# A nanobody against the helix and strand of a BolA protein

A helix lying beside a strand asks a binder to cover nonpolar side chains while accommodating the charges and backbone groups around them. The target here is a BolA family transcriptional regulator from Betaproteobacteria, and the binder is a nanobody. All structures are computed models, and all binding outcomes are predictions drawn from them rather than measurements.

Target sequence: MHPDIQRYLIALEKLNASHVEFIDNSSDHAGHAGHHGDGPSHLTLNIVSDAFAGQNRVSRHRLVYDILKDWMPNPIHALVINAKTSNEK

Starting nanobody: QVQLQESGGGLVQPGGSLRLSCAASGFSVINVIDSWVRQAPGEGREWVSTILSRRPFTYYADSVKGRFTIARDNVKNTLYLLMDSLKSDDTAVYYCARSRGSDLDRPYWGQGTQVTVSS

Structure prediction before any mutation:
Amino acid sequence: MHPDIQRYLIALEKLNASHVEFIDNSSDHAGHAGHHGDGPSHLTLNIVSDAFAGQNRVSRHRLVYDILKDWMPNPIHALVINAKTSNEK
Amino acid sequence: QVQLQESGGGLVQPGGSLRLSCAASGFSVINVIDSWVRQAPGEGREWVSTILSRRPFTYYADSVKGRFTIARDNVKNTLYLLMDSLKSDDTAVYYCARSRGSDLDRPYWGQGTQVTVSS
């Protein structure tokens, strides 16, 4: 696991999630031409937390963005957030 | 001084099971991130699995999901990898690695244990 992903997982621990998973989509957008910034830049976050209970999609996304904002837009260029509670599967 | 020592590797038939152990010493289990990484002959290192300390969430590479289980015994300061439904592609040297949550760029590594899946 890339150290950047480990760092994001630690930052998200305050949400007390039951599931946290990053999908790295960076290869779909990164050129192969000797790019030295090859860390994860295009991520999908799947997160299940009851901290999202009673909140709409915008409010849930804001909670996640506020935690990860110091890494946005660099190195995280794009972040897709799938935020659910434990009873929303 | 921090030491990590893997054990439990060996020769196993396809479809078989193994349990790898990683004994840690000289290192607290508080605020650590433990991983298994493997290296097949002539290949780079491939991440296999990670377990967090505070919330012991487990993460797996797609190639091992549903077959491998990472676990940690905090009393014994020992990391495990339970490997089921082994395939020839799982043949590699398996390393454990431990990072402090405050310094994720400088993991401590074990010396590795050989796993060979062959009929």
């Amino acid at each position: 696991m890339h150290p950047d992903i480990q760092r994001y997982l630690i930052a998200l621990e305050k949400l007390n999630a039951s599931h946290v998973e990053f999908i790295d989509n960076s290869s779909d957008h990164a050129g192969h031409a000797g790019h030295h910034g090859d860390g994860p830049s295009h991520l999908t976050l799947n997160i299940v937390s009851d901290a999202f209970a009673g909140q709409n999609r915008v409010s849930r996304h804001r909670l996640v963005y506020d935690i990860l904002k110091d890494w946005m837009p660099n190195p995280i260029h794009a972040l897709v957030i799938n935020a659910k509670t434990s009873n929303e599967k | 001084q921090v030491q990590l020592q893997e054990s439990g590797g060996g020769l196993v038939q396809p479809g078989g099971s193994l349990r790898l152990s990683c004994a840690a010493s000289g290192f607290s289990v508080i605020n650590v991130i433990d991983s298994w990484v493997r290296q097949a002959p002539g290949e780079g290192r491939e991440w296999v699995s990670t377990i967090l300390s505070r919330r012991p969430f487990t993460y797996y590479a797609d190639s091992v999901k549903g077959r491998f289980t990472i676990a940690r015994d905090n009393v014994k300061n020992t990391l495990y990898l339970l490997m089921d439904s082994l395939k020839s592609d799982d043949t590699a040297v398996y390393y454990c690695a431990r990072s402090r949550g405050s310094d994720l760029d400088r993991p401590y590594w074990g010396q590795g244990t050989q796993v060979t899946v062959s009929s």

Numbering is sequential along each chain and follows no antibody scheme. At the start, binder I33 and L104 lie against Q6 and I10 of the target helix, and binder D105 forms a salt bridge with target R7. Binder W47, R55 and F57 touch target M1, N16 and S18, respectively, while binder Y59 spans target M1, L9 and V20.

## CDR2 and the target's N-terminal end

The first mutant, T50E, is a predicted regression from the starting design. Binder T50, in CDR2, only grazes target M1 and Q6, and the glutamate mutant cannot be placed reliably. A longer, charged side chain may be hard to house beside these uncharged neighbours.

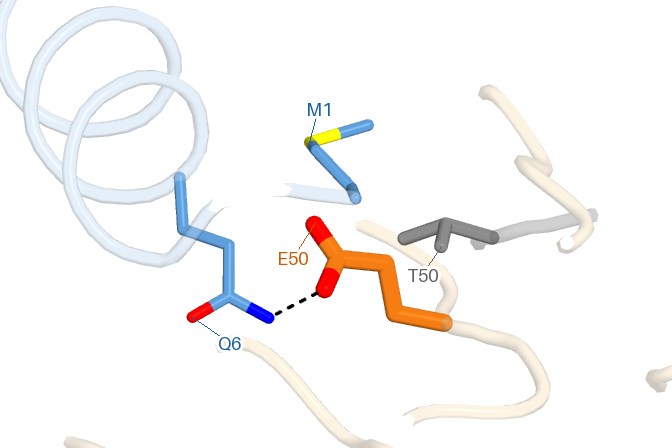
T50E beside target M1 and Q6, with the old side chain in gray, the new one in orange and target residues in blue. Here and below, any dashes link polar atoms that lie close in one sampled model; the text counts only contacts that most of the models share.

When L52H and Y59M are introduced together, predicted binding declines. Binder L52 has only marginal contact with target L9 and E13, but Y59 both packs against the target and hydrogen-bonds to its backbone at V20. Methionine lacks the tyrosine hydroxyl, a plausible cost, although the mutant's pose is uncertain and either replacement could be responsible.

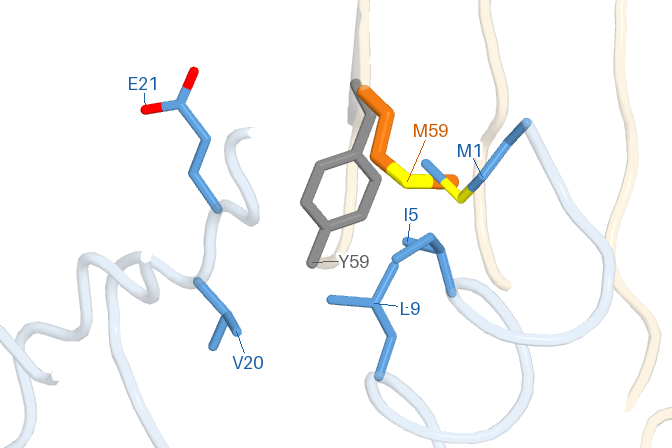
Y59M, laid onto the earlier pose, near target M1, L9 and V20.

For the mutant combining Y59N and G101L, the interface is expected to bind worse. Asparagine is polar and probably too short to cover the surface under the tyrosine, while leucine adds bulk where the CDR3 glycine skims target I10. No dependable pose emerges, and the two effects cannot be separated.

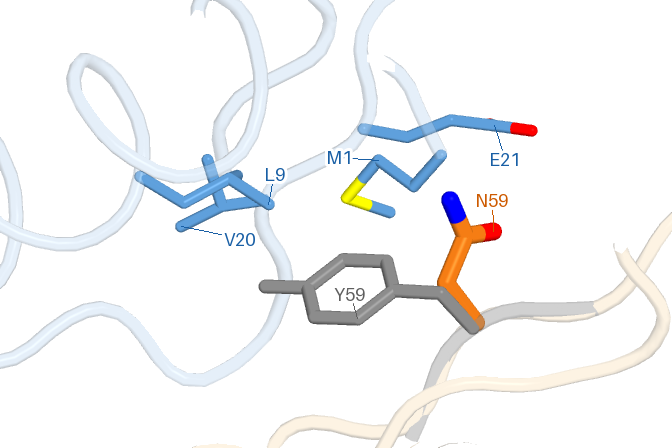
Y59N, laid onto the earlier pose, near target M1, L9, V20 and E21.

## CDR3 at the start of the helix

For this binder, D105L hinders predicted binding. Leucine cannot keep the aspartate's salt bridge to target R7, and the model settles on no clear arrangement. Aliphatic bulk alone seems a poor exchange for the ion pair.

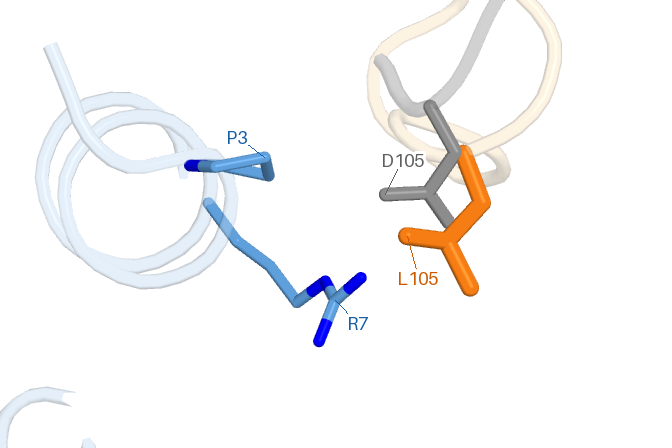
D105L beside target P3 and R7.

D105Y is a predicted improvement on the starting design. Tyrosine also gives up the salt bridge, but it rests against target P3 and R7 and hydrogen-bonds to target D4. A flat ring with a polar tip apparently more than repays the loss. This mutant becomes the best design so far.

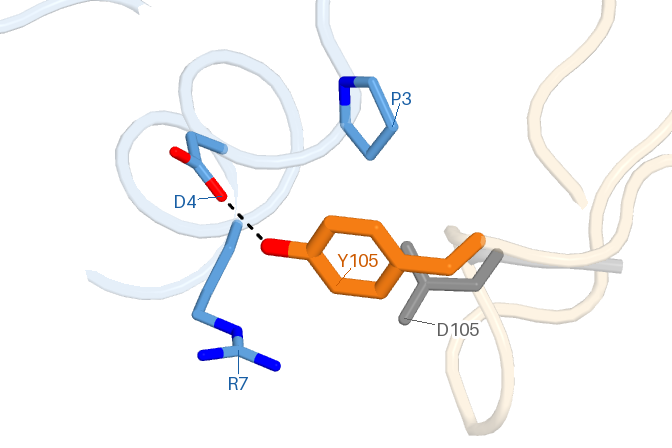
D105Y beside target P3, D4 and R7.

## The strand and the helix face

When F57Y and G101K are added, modelled binding improves. In CDR2, the phenylalanine lies against target A17 and S18, whereas the tyrosine meets V20. In CDR3, a glycine with no lasting contact gives way to a lysine that lies along target I10 and forms a salt bridge with E13. Binder I33 also picks up contact with target Q6. Lysine's hydrocarbon stem and charged end seem well matched to this stretch of helix, but neither replacement can be credited alone. Both are carried forward.

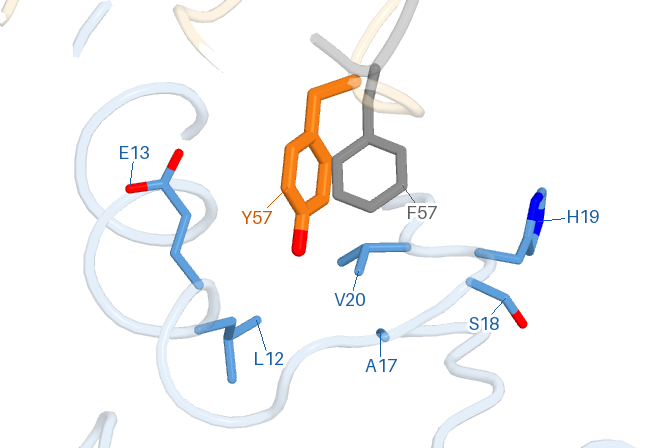
F57Y near target A17, S18, H19 and V20.

For the T50N and Y57I mutant, the interface is predicted to bind far worse. In the best design so far, binder T50 touches target M1 and binder Y57 touches V20. The mutant has no reliable pose, so the loss of threonine's methyl group and of the aromatic ring are only candidate causes.

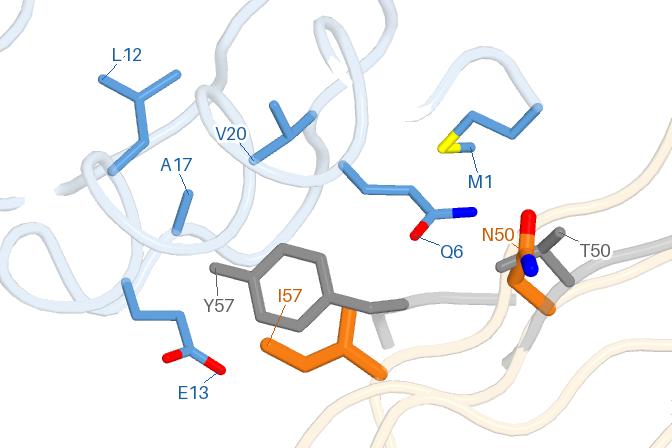
Y57I and T50N with target M1, Q6, A17 and V20.

L104H greatly hinders binding in the model. Binder L104 fits against Q6, R7 and I10 on neighbouring turns of the target helix. The histidine mutant cannot be positioned with confidence, and a polar, planar ring probably suits that surface less well than a branched hydrocarbon.

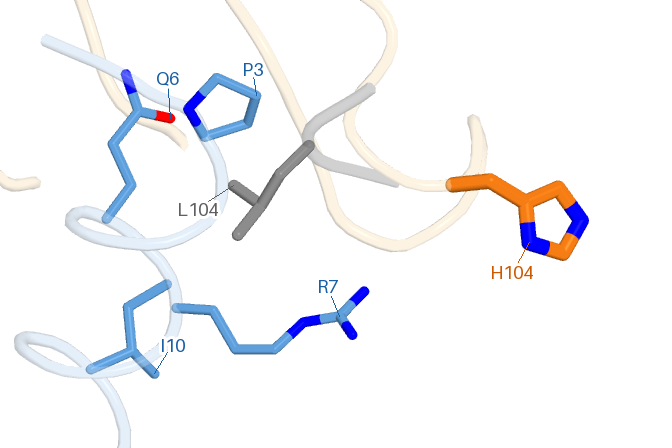
L104H, laid onto the earlier pose, beside target P3, Q6, R7 and I10.

Y57M with L104F is a large predicted regression. Binder M57 touches target H19 as well as V20, and F104 adds target P3 to the leucine's partners, while binder T50 loses target M1. These contacts do not readily explain so large a decline, and they show that touching more residues need not mean a better fit.

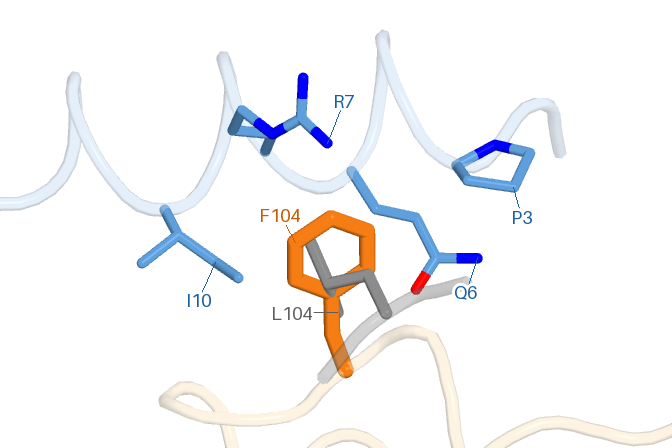
L104F beside target P3, Q6, R7 and I10.

When Y105D restores the starting aspartate, predicted binding declines. The salt bridge to target R7 returns, at the price of the ring's packing against P3 and R7 and the hydrogen bond to D4. The preference for tyrosine thus persists with binder Y57 and K101 in place.

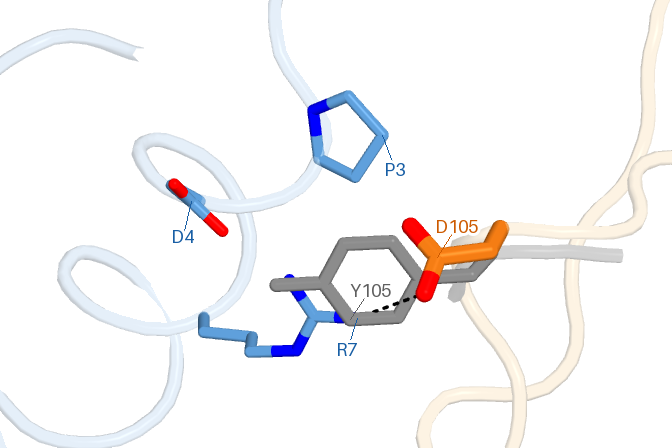
Y105D beside target P3, D4 and R7.

With P56S and L104Q together, the interface is expected to bind far worse. Binder P56 has no persistent target contact at this stage, whereas L104 covers the helix face, and the mutant's placement is unresolved. A polar amide at 104 is a likely liability, though removing the proline could also loosen CDR2.

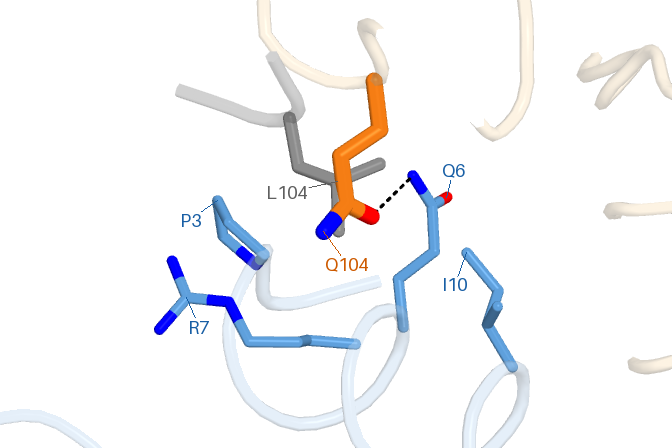
L104Q beside target P3, Q6, R7 and I10.

## CDR1 and CDR2 at the middle of the helix

For this binder, L52S severely hinders predicted binding. Binder L52 now sits against target L9, pairing one leucine with another. The serine mutant yields no trustworthy pose, but a small polar side chain would presumably leave that nonpolar patch poorly covered.

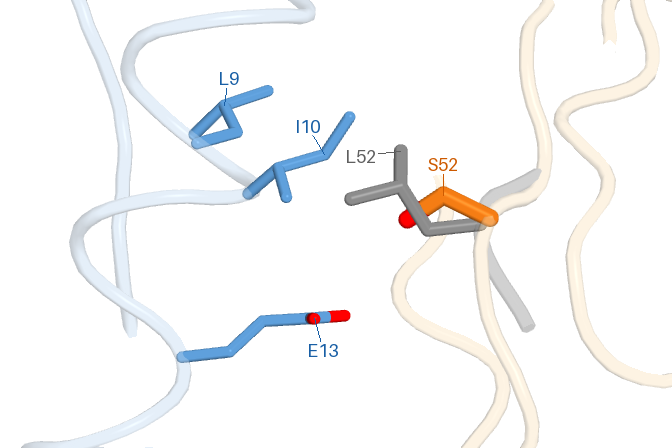
L52S, laid onto the earlier pose, near target L9, I10 and E13.

I33W is computed to be a large regression from the best design so far. Binder I33, in CDR1, meets target Q6 and I10, and no convincing arrangement is found with tryptophan. The indole is probably too large for the space against the helix.

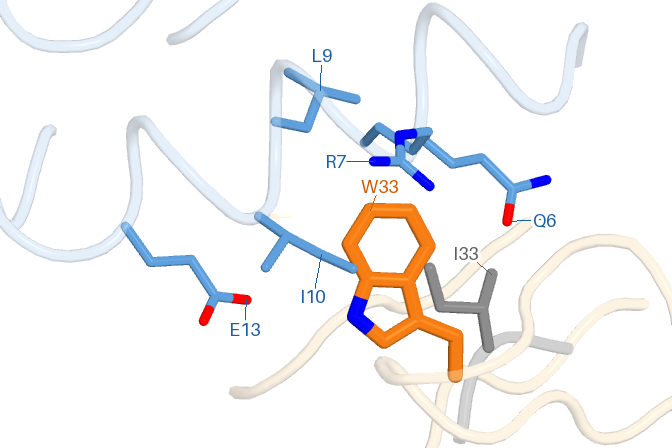
I33W near target Q6, R7, L9, I10 and E13.

When I33V is introduced instead, predicted binding improves. Valine, one carbon smaller, keeps the contact with target Q6 and gives up the one with I10. The contacts alone do not explain the gain, though a smaller branched residue may let its neighbours settle more comfortably. V33 is carried forward.

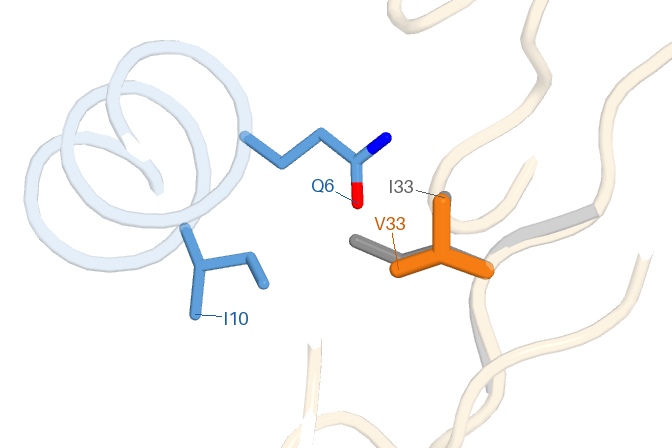
I33V beside target Q6 and I10.

## Rings and polar contacts across the site

For the Y57A mutant, the modelled interface binds worse. In the V33 design, binder Y57 hydrogen-bonds to the target backbone at A17. Alanine makes no sustained contact, and binder Y59 also loses its hydrogen bond to the backbone of target V20, which suggests that one tyrosine helps to position the other.

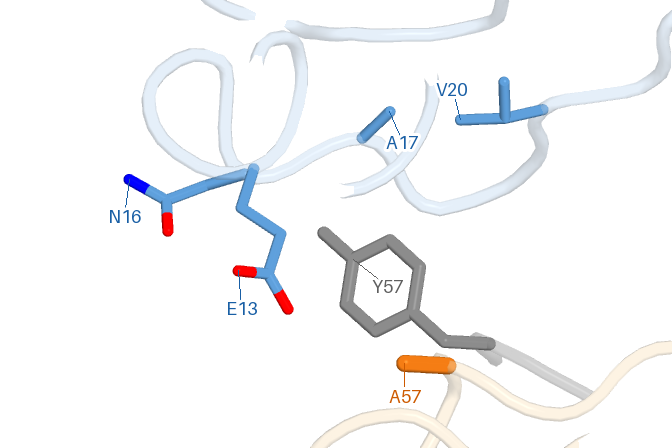
Y57A near target E13, N16, A17 and V20.

Together, L104Y and Y105F strongly hinder predicted binding. The first puts a larger ring where leucine meets target Q6, R7 and I10. The second removes the hydroxyl from a tyrosine that touches target P3 and hydrogen-bonds to D4. With the pose in doubt, crowding and a lost hydrogen bond both remain possible causes.

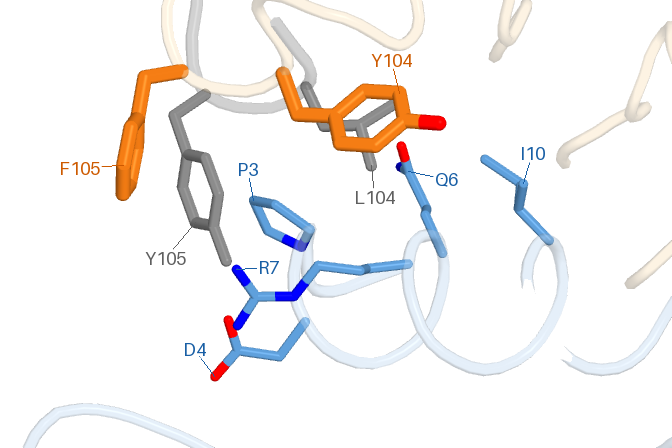
L104Y and Y105F, laid onto the earlier pose, with target P3, D4, Q6, R7 and I10.

Y59I with Y105H is a steep predicted regression. Isoleucine's side chain cannot reproduce the hydrogen bond from binder Y59 to the backbone of target V20, and histidine may not reach target D4 as Y105 does. The mutant cannot be placed securely, and each replacement's share is unknown.

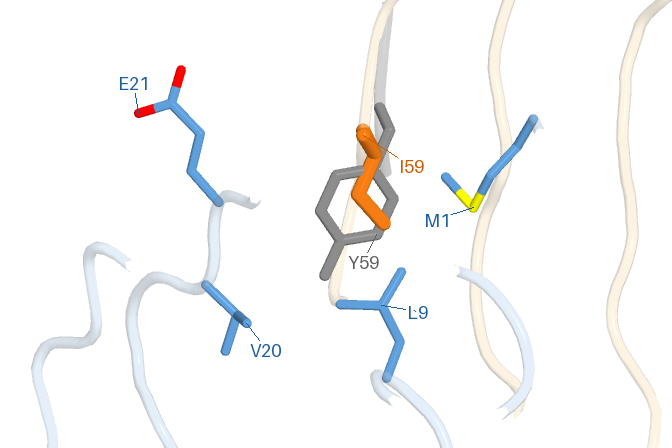
Y59I near target M1, L9, V20 and E21.

When L52S is introduced into the V33 design, predicted binding declines sharply. Serine hydrogen-bonds to target E13 but abandons the leucine's packing against L9 and I10. Elsewhere, binder V33 loses target Q6, binder T50 loses M1, and binder Y59 loses its bond to the V20 backbone. The new polar contact appears unable to replace a leucine that helps seat the wider interface.

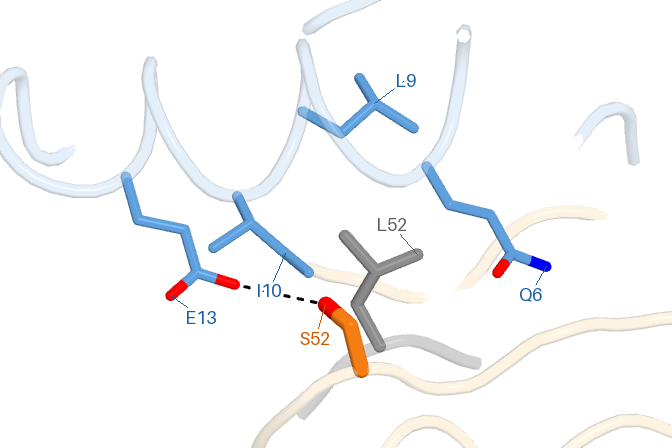
L52S near target Q6, L9, I10 and E13.

For Y105D in the V33 design, the interface is predicted to bind far worse. Aspartate again pairs with target R7, and binder Y57 gains contact with target V20. Neither seems to make up for the tyrosine's packing against target P3 and its hydrogen bond to D4, so Y105 stays.

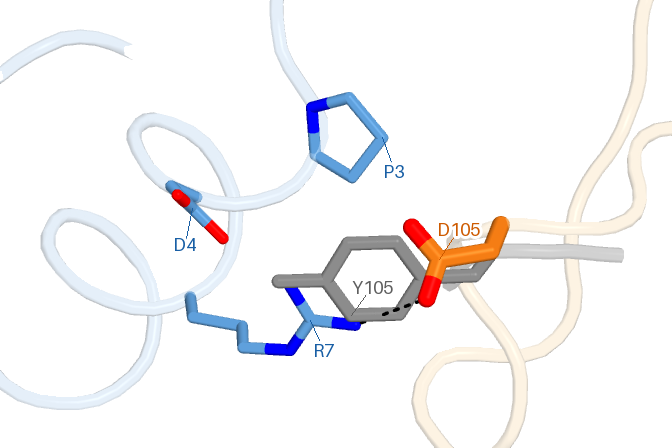
Y105D with target P3, D4 and R7.

## The whole interface

The best design overall carries I33V, F57Y, G101K and D105Y. It is predicted to bind far better than the start, and its interface is modelled with moderate confidence.

Final nanobody: QVQLQESGGGLVQPGGSLRLSCAASGFSVINVVDSWVRQAPGEGREWVSTILSRRPYTYYADSVKGRFTIARDNVKNTLYLLMDSLKSDDTAVYYCARSRKSDLYRPYWGQGTQVTVSS

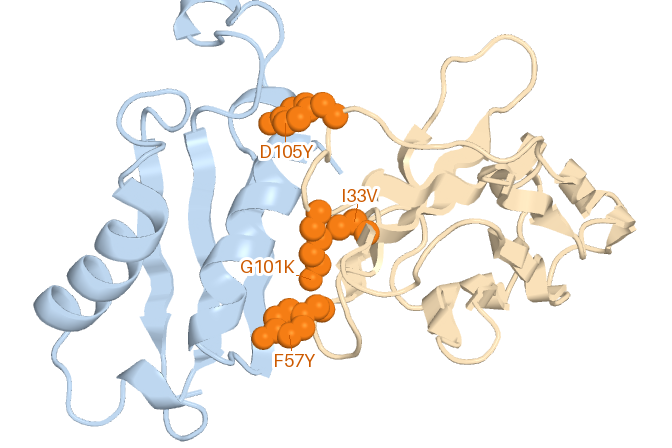
The final complex, with the target in pale blue, the binder in pale orange and side chains that differ from the start as orange spheres.

Along the target helix, the predictions favor aliphatic side chains of modest size: binder L104 against Q6, R7 and I10, binder L52 against L9 and I10, and binder V33 against Q6. Binder W47 and T50 cover target M1. At the strand, binder P56 touches target S18, and framework K65 pairs with target E21.

Around this core, the predictions favor side chains with a nonpolar body and a polar end. Binder Y59 packs across target M1, L9 and V20 and bonds to the V20 backbone, Y57 bonds to the backbone of target A17, and Y105 joins target P3 and D4. Binder K101 spans target I10 and E13, although its contribution, like that of Y59, is never isolated.

The predictions argue against tryptophan at binder position 33, glutamate at 50, serine at 52, alanine at 57, and leucine or aspartate at 105. Every mutant that replaces Y59, or puts a polar or aromatic residue at 104, also fares worse, though most carry a second change. On this surface, polar contacts appear most useful when they come with good packing.